# Editing a minibinder against barrier-to-autointegration factor-like protein

Target, barrier-to-autointegration factor-like protein from jawed vertebrates: MEFRGSVTNEFSKGKEYYEAETMTNTSQKHKNFVGEPMKEKSVKELAGIGIVLGGRLEEKGFLKAKDVLGQFLLLKQDRDSFKNWLHQVCFARNKQSEDCYRCLREWCDSFI

Starting minibinder, 70 residues: DLEAEIAAAKKEIRELIQKLWKLRDLLEEAEANGDEKEVRRIRKEQKRTVEEIRDLIDELEELRAEAAKQ

Structure prediction before any mutation:
Amino acid sequence: MEFRGSVTNEFSKGKEYYEAETMTNTSQKHKNFVGEPMKEKSVKELAGIGIVLGGRLEEKGFLKAKDVLGQFLLLKQDRDSFKNWLHQVCFARNKQSEDCYRCLREWCDSFI
Amino acid sequence: DLEAEIAAAKKEIRELIQKLWKLRDLLEEAEANGDEKEVRRIRKEQKRTVEEIRDLIDELEELRAEAAKQ
Repeated sequence: MEFRGSVTNEFSKGKEYYEAETMTNTSQKHKNFVGEPMKEKSVKELAGIGIVLGGRLEEKGFLKAKDVLGQFLLLKQDRDSFKNWLHQVCFARNKQSEDCYRCLREWCDSFI
Repeated sequence: DLEAEIAAAKKEIRELIQKLWKLRDLLEEAEANGDEKEVRRIRKEQKRTVEEIRDLIDELEELRAEAAKQ
């Protein structure tokens, strides 16, 4: 079945090109974190780290985002090493650890 | 000058990060050799270096906050 708007609308197609975000919007949590100083922010303010993962990190002594940053730097900012560590310490799954990695990487690129 | 202080802090942070990477390589070698005393020494130095980096980040953030008032 043809849908009228999807088949013939060159304007809509052109609009999608100009409005297309070549990089998809990250979570609002990511944008908030990378856009300002880290200061004394909780680990729960890191993208990908919510109440459950944050609580597990806190139980292991990682209370603040800067504590997780320390591990990130110690692991040479390596994506796979960091994601593996995050899985081992708080059972982060692939998407959660990828979000956290990108959050810290971008923060570092912008601020240090 | 605040901008000069900011640049100096960033440079020092980058140098300490390079030190961490060298320490990581040394750690891997010490672990492969089974040299437990050297492993403990390197991990202590890594911890000290990370703490120094975090202190510099705090300083950098203060400098930027001061610069933003101008």

The site combines a nonpolar helical surface (target Leu69, Gly70, Leu73, Leu74, Trp107 and Phe111) with the terminal Ile112. Target Lys66, Asp67, Lys76 and Gln77 offer polar side chains, and the loop from Pro37 to Glu40 offers backbone groups for hydrogen bonding.

The binder meets this site with two helices. On helix 1, Ile13, Ile17 and Leu20 cover target Ile112 and Leu73, while Trp21, Arg24 and Asp25 gather around target Lys76. Helix 2 runs from target Leu74 past Lys66 to the loop and Phe111.

All structures and binding effects here are computed, and would need experiments to confirm them. Each mutant is made from, and compared with, the baseline: the best design up to that point.

## p.Glu61Phe

The edit p.Glu61Phe is predicted to impair binding severely. Binder Glu61, on helix 2, rests against target Pro37 and hydrogen-bonds to the backbone of Met38 and Lys39. A phenyl ring cannot make those bonds, a likely reason for the loss, although the mutant cannot be placed reliably on the target.

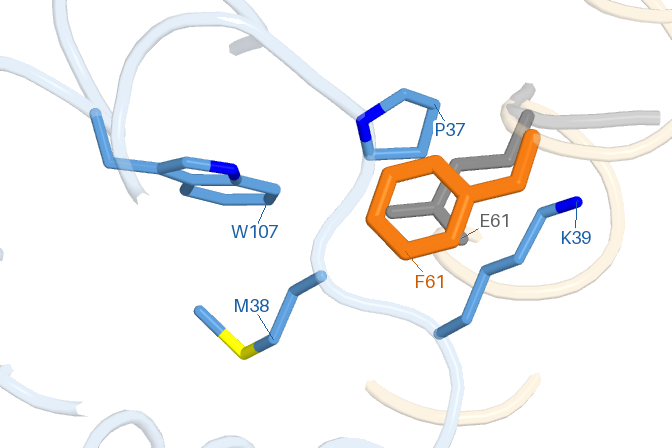
Binder edit p.Glu61Phe, with the old side chain in gray, the new one in orange, and target Pro37, Met38, Lys39 and Trp107 in blue. Here and below, any dashes link polar atoms that lie close in one sampled model; a bond that most other predictions lack is treated as absent in the text.

## p.Glu61Asn

With p.Glu61Asn, the binder is predicted to bind far more weakly, and its position is again uncertain. Asparagine can form hydrogen bonds, but it is neutral and shorter than glutamate, so it may lack the charge or reach to hold the target loop.

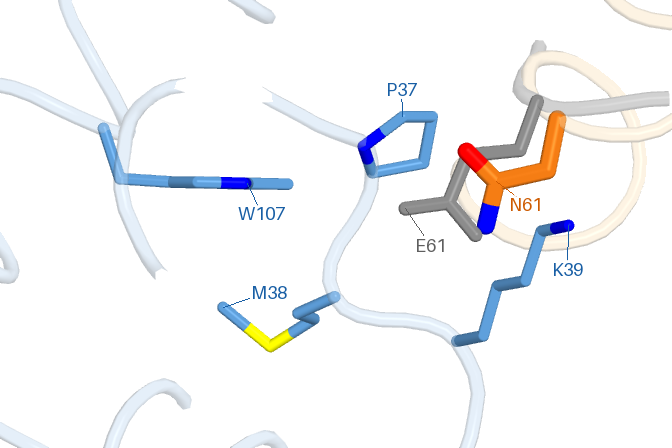
Binder edit p.Glu61Asn beside target Pro37, Met38, Lys39 and Trp107.

## p.Glu61Gln

The p.Glu61Gln mutant is also predicted to bind far more weakly, with no dependable bound arrangement. Glutamine matches glutamate in length, so reach alone is not enough. Together, these mutants suggest that the target loop needs the carboxylate, a strong acceptor for backbone NH groups. Binder Glu61 stays.

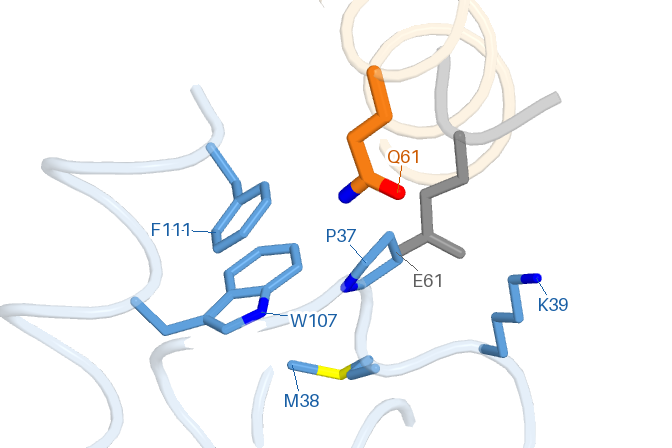
Binder edit p.Glu61Gln with target Pro37, Met38, Lys39, Trp107 and Phe111.

## p.Trp21His

On helix 1, p.Trp21His is predicted to improve binding greatly. Binder Trp21 lies against target Lys76; histidine keeps that contact and adds a hydrogen bond to target Gln77. A smaller, more polar ring plausibly suits this polar loop better than a bulky indole. This mutant becomes the baseline.

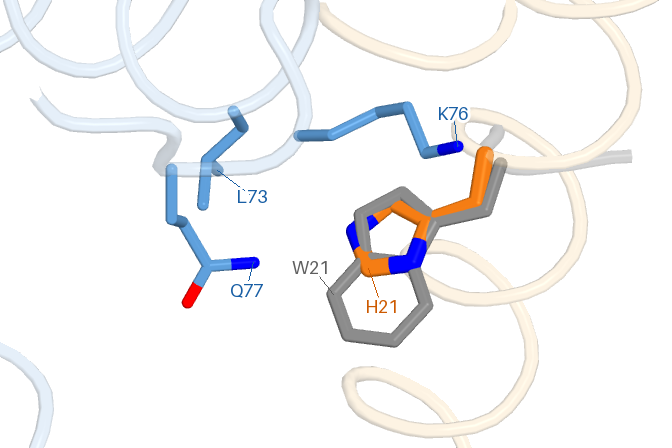
Binder edit p.Trp21His near target Leu73, Lys76 and Gln77.

## p.Ile13Tyr/p.Asp25Thr/p.Arg54Val

The combination p.Ile13Tyr/p.Asp25Thr/p.Arg54Val is predicted to impair binding strongly. Binder Tyr13 still meets target Ile112, but Thr25 gives up the salt bridge to target Lys76. On helix 2, Val54 keeps contact with target Lys66 while losing the salt bridge to target Asp67.

Elsewhere, binder Arg14 and His21 lose their hydrogen bonds to the target's Ile112 backbone and Gln77, respectively, and binder Ile53 leaves target Leu73. No single edit can be blamed, and none is kept.

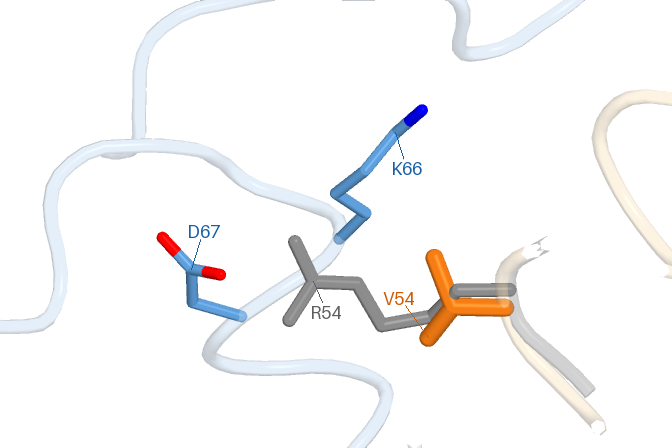
Binder edit p.Arg54Val beside target Lys66 and Asp67.

## p.Asp1Ser/p.Lys22Arg/p.Arg54Leu

The mutant p.Asp1Ser/p.Lys22Arg/p.Arg54Leu is predicted to bind more tightly. Binder positions 1, at the N-terminus, and 22, on helix 1, make no lasting target contact before or after. Binder Leu54 stays against target Lys66 and trades the Asp67 salt bridge for contact with target Leu69, while binder Ile53 again leaves target Leu73.

Leucine may reach a nonpolar patch that the shorter valine misses, though its contribution is not isolated. All three edits join His21 in the baseline.

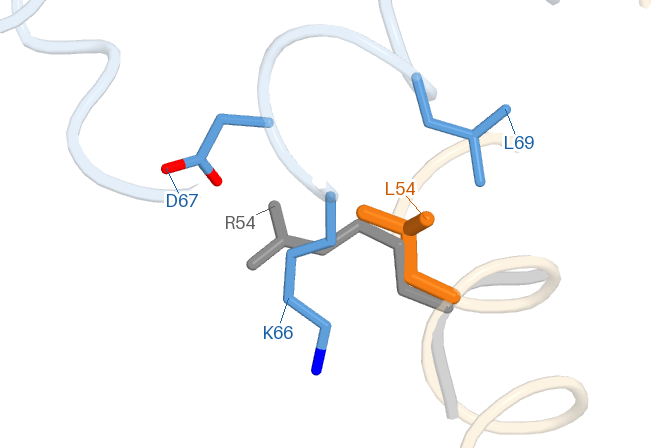
Binder edit p.Arg54Leu with target Lys66, Asp67 and Leu69.

## p.His21Tyr/p.Ile42Val/p.Arg64Gln

Together, p.His21Tyr/p.Ile42Val/p.Arg64Gln are predicted to impair binding. Binder Tyr21 preserves the contacts with target Lys76 and Gln77. On helix 2, Gln64 preserves the hydrogen bond to the target's Phe111 backbone, and position 42 remains off the interface. Target Leu74 gains binder Leu20 as a partner and loses Val50. Such similar contacts do not explain the decline, and the baseline stands.

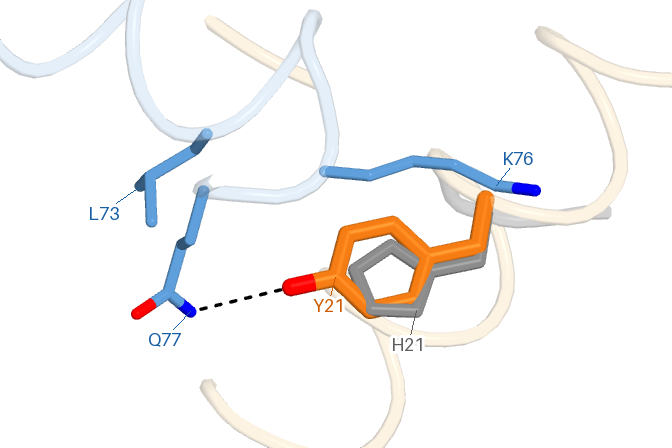
Binder edit p.His21Tyr near target Leu73, Lys76 and Gln77.

## p.Ala4Glu

Predicted binding is essentially unchanged by p.Ala4Glu. Neither side chain engages the target from this position early in binder helix 1, so the added charge has no partner across the interface. The edit is not kept.

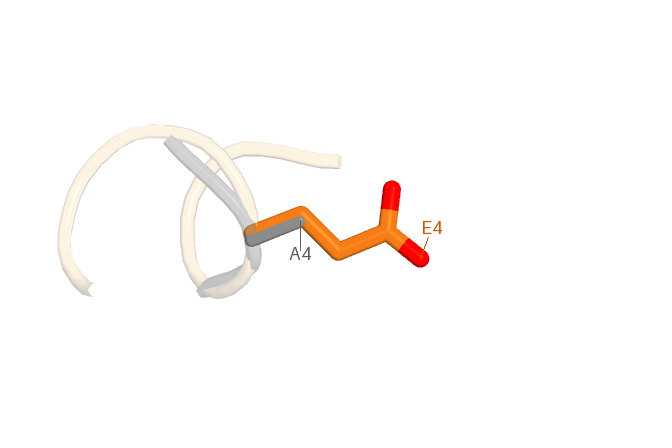
Binder edit p.Ala4Glu, with no target residue near enough to draw.

## p.His21Ile/p.Leu54Arg/p.Ile57Leu

With p.His21Ile/p.Leu54Arg/p.Ile57Leu, the binder is predicted to bind much more weakly. Its placement is too uncertain to assign new contacts. Isoleucine cannot reproduce histidine's hydrogen bond to target Gln77, arginine replaces the leucine that meets target Leu69, and different branching at binder position 57, on helix 2, could alter the fit against target Ile112. Any of these may contribute, and the mutant is set aside.

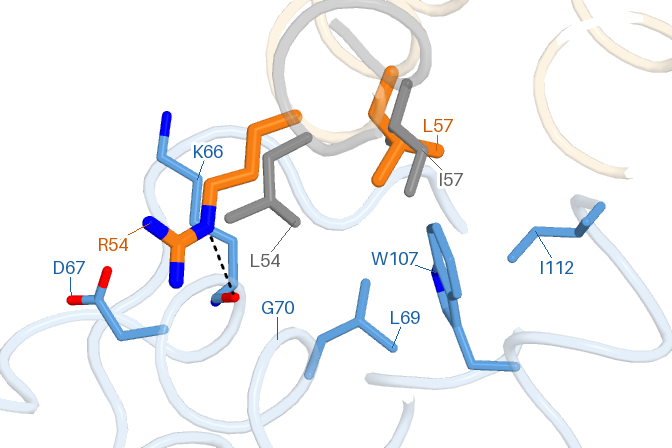
Binder edits p.Leu54Arg/p.Ile57Leu with target Lys66, Asp67, Leu69, Gly70, Trp107 and Ile112.

## p.His21Tyr/p.Arg24Leu/p.Leu56Asp

The set p.His21Tyr/p.Arg24Leu/p.Leu56Asp is predicted to impair binding greatly. Binder Tyr21 and Leu24 both maintain contact with target Lys76, and the bond to target Gln77 survives. Binder Ile17 loses target Leu73, while binder Leu20 gains target Leu74.

Binder position 56 has no persistent target contact in either form. Aspartate is a poor helix former, however, and might unsettle helix 2, an effect these contacts cannot establish. The baseline is retained.

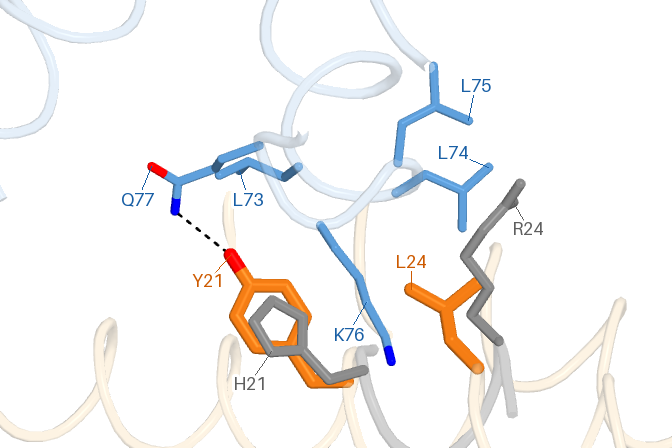
Binder edits p.His21Tyr/p.Arg24Leu beside the target stretch from Leu73 to Gln77.

## p.Asn33Ala

The p.Asn33Ala mutant is predicted to bind about as tightly as the baseline. This position on binder helix 1 lies outside the interface with either residue. Alanine generally favors helices, but that brings no evident benefit here, and Asn33 stays.

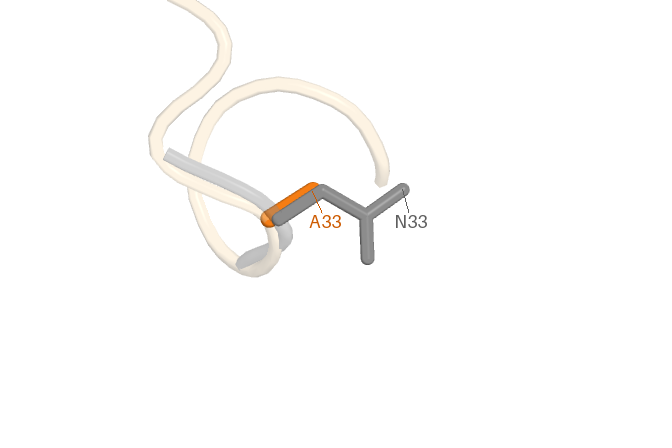
Binder edit p.Asn33Ala, with no target residue within drawing range.

## p.His21Gln/p.Leu54Asp/p.Asp58Trp

Carrying p.His21Gln/p.Leu54Asp/p.Asp58Trp, the binder is predicted to bind far more weakly. No trustworthy complex emerges, so explanations rest on the old contacts. Binder Gln21 removes the ring beside target Lys76, and binder Asp54 would put an acid near the target's nonpolar Leu69 and acidic Asp67. On helix 2, Trp58 cannot keep aspartate's salt bridge to target Lys66. These effects cannot be separated, and all three edits are dropped.

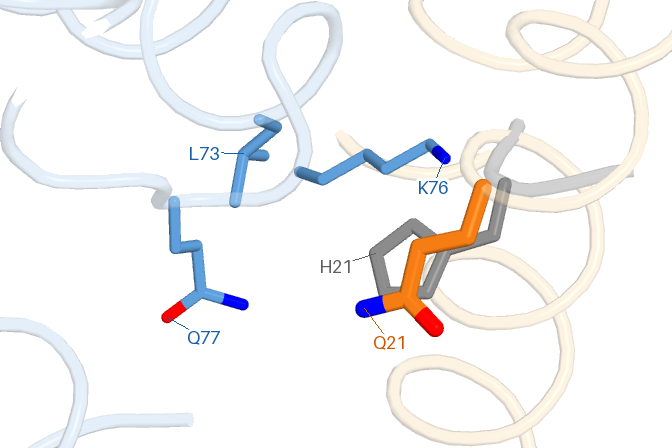
Binder edit p.His21Gln near target Leu73, Lys76 and Gln77.

## p.Gln46Asp/p.Leu60Asp/p.Arg64Phe

On helix 2, p.Gln46Asp/p.Leu60Asp/p.Arg64Phe is predicted to impair binding severely. Binder Asp46 still meets target Leu74. Binder Leu60 grazes target Phe111 and Ile112, whereas aspartate grazes only Phe111. Binder Phe64 loses arginine's hydrogen bond to the target's Phe111 backbone and merely brushes that residue and Pro37.

Binder Glu61 gains contact with target Lys39, but binder His21 loses its bond to target Gln77. The missing backbone bond and new charges beside nonpolar surface are plausible costs, though neither is isolated. The baseline holds.

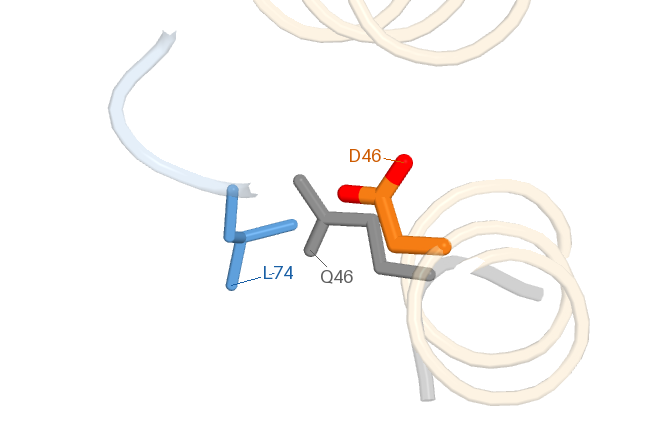
Binder edit p.Gln46Asp beside target Leu74.

## p.Arg14Lys

The edit p.Arg14Lys is predicted to leave binding much the same. In this baseline, Arg14 on binder helix 1 only skims target Ile112, and lysine keeps the charge without holding the contact. That light touch seems to contribute little, and the edit is not adopted.

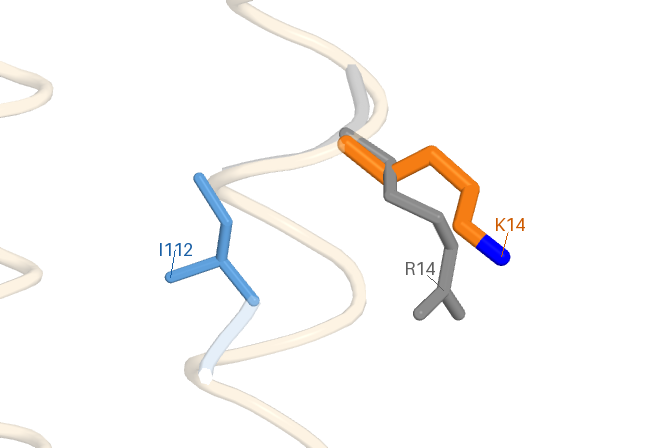
Binder edit p.Arg14Lys near target Ile112.

## p.Gln46Glu

No appreciable change in binding is predicted for p.Gln46Glu. Both side chains lie against target Leu74, consistent with their similar shape. Binder Leu20 and Arg64 gain packing with target Leu74 and Phe111, respectively, while binder Ile17 loses target Leu73 and His21 loses its bond to target Gln77. The shifts may offset each other, or that hydrogen bond may be only part of histidine's advantage. Binder Gln46 stays.

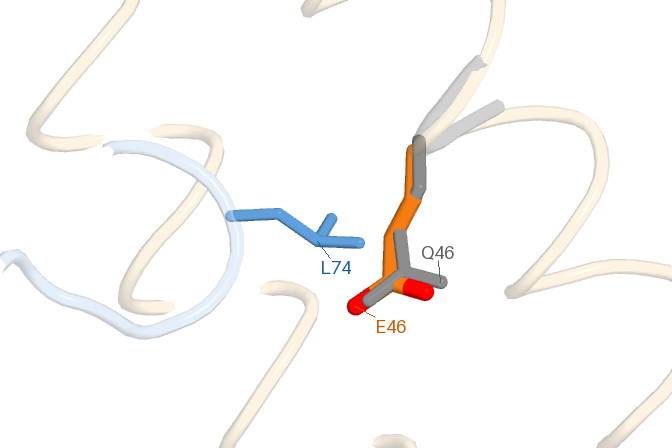
Binder edit p.Gln46Glu beside target Leu74.

## p.Asp58Asn

With p.Asp58Asn, predicted binding stays about level. Binder Asp58 forms a salt bridge with target Lys66 but also sits near the like charge of target Glu40. Asparagine removes that repulsion and hydrogen-bonds to the lysine instead. Relief from repulsion probably balances the lost ionic attraction, and the baseline keeps Asp58.

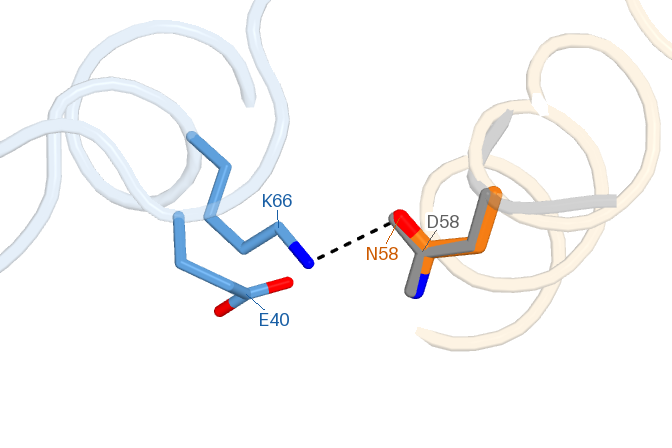
Binder edit p.Asp58Asn with target Glu40 and Lys66.

## p.Val50Tyr

The p.Val50Tyr mutant is predicted to bind much more weakly. Val50, on binder helix 2, sits over target Gly70 and Leu74. Tyrosine contacts target Leu69, Gly70 and Leu73 and hydrogen-bonds to the backbone of Lys66 and Gly70, but other interactions disappear: binder His21 with target Gln77, binder Leu54 with target Leu69, and the salt bridge from binder Asp58 to target Lys66.

Glycine lets a neighboring helix approach closely, so a large ring here may wedge the binder out of position. The edit is not kept.

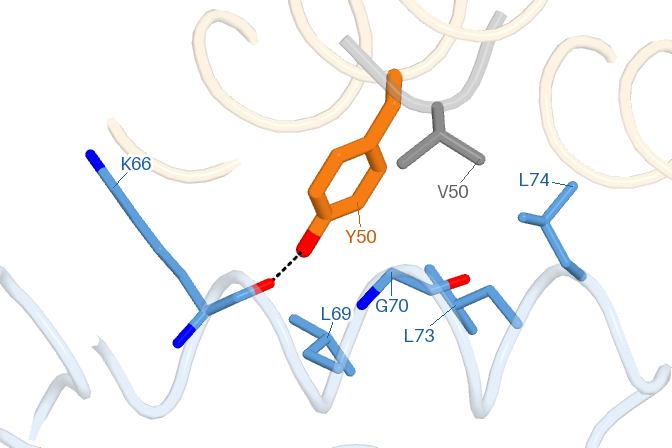
Binder edit p.Val50Tyr with target Lys66, Leu69, Gly70, Leu73 and Leu74.

## The resulting design: p.Asp1Ser/p.Trp21His/p.Lys22Arg/p.Arg54Leu

The best design overall carries p.Asp1Ser/p.Trp21His/p.Lys22Arg/p.Arg54Leu. It is predicted to bind far more tightly than the starting minibinder, through a confidently modelled interface.

Final sequence: SLEAEIAAAKKEIRELIQKLHRLRDLLEEAEANGDEKEVRRIRKEQKRTVEEILDLIDELEELRAEAAKQ

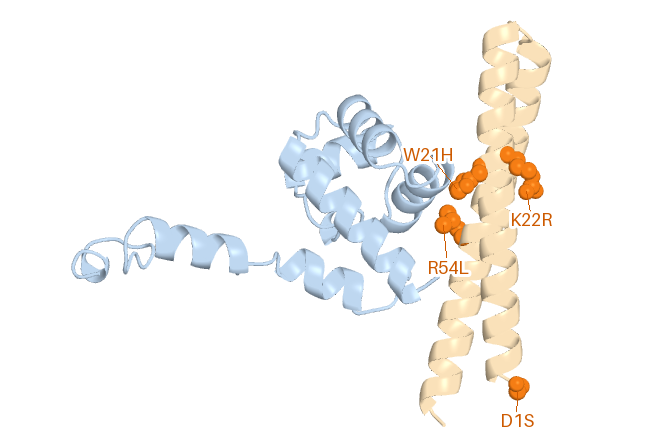
The whole final complex, with the target in pale blue, the binder in pale orange, and side chains that differ from the start as orange spheres.

## What this target wants from a binder

The predictions favor specific polar partners for the target's loops. The clearest are binder Glu61, whose carboxylate meets the backbone of target Met38 and Lys39, and binder His21, a compact polar ring beside target Lys76 and Gln77. The favored design also pairs binder Arg24 and Asp25 with target Lys76, and binder Arg64 with the target's Phe111 backbone, although none of these is tested alone. At binder position 58, either aspartate or asparagine serves target Lys66.

Across the nonpolar surface, the favored design uses aliphatic side chains: binder Ile13 and Ile57 on target Ile112, Ile17 and Leu20 on target Leu73, and a small Val50 over target Gly70 and Leu74. Leucine at binder position 54, reaching target Leu69, probably helps too.

The predictions argue against removing the carboxylate at binder position 61 or placing a bulky ring at 50, even one that adds contacts. Less directly, they disfavor replacing the leucines of helix 2 with aspartate. Single edits away from the interface are predicted to offer little.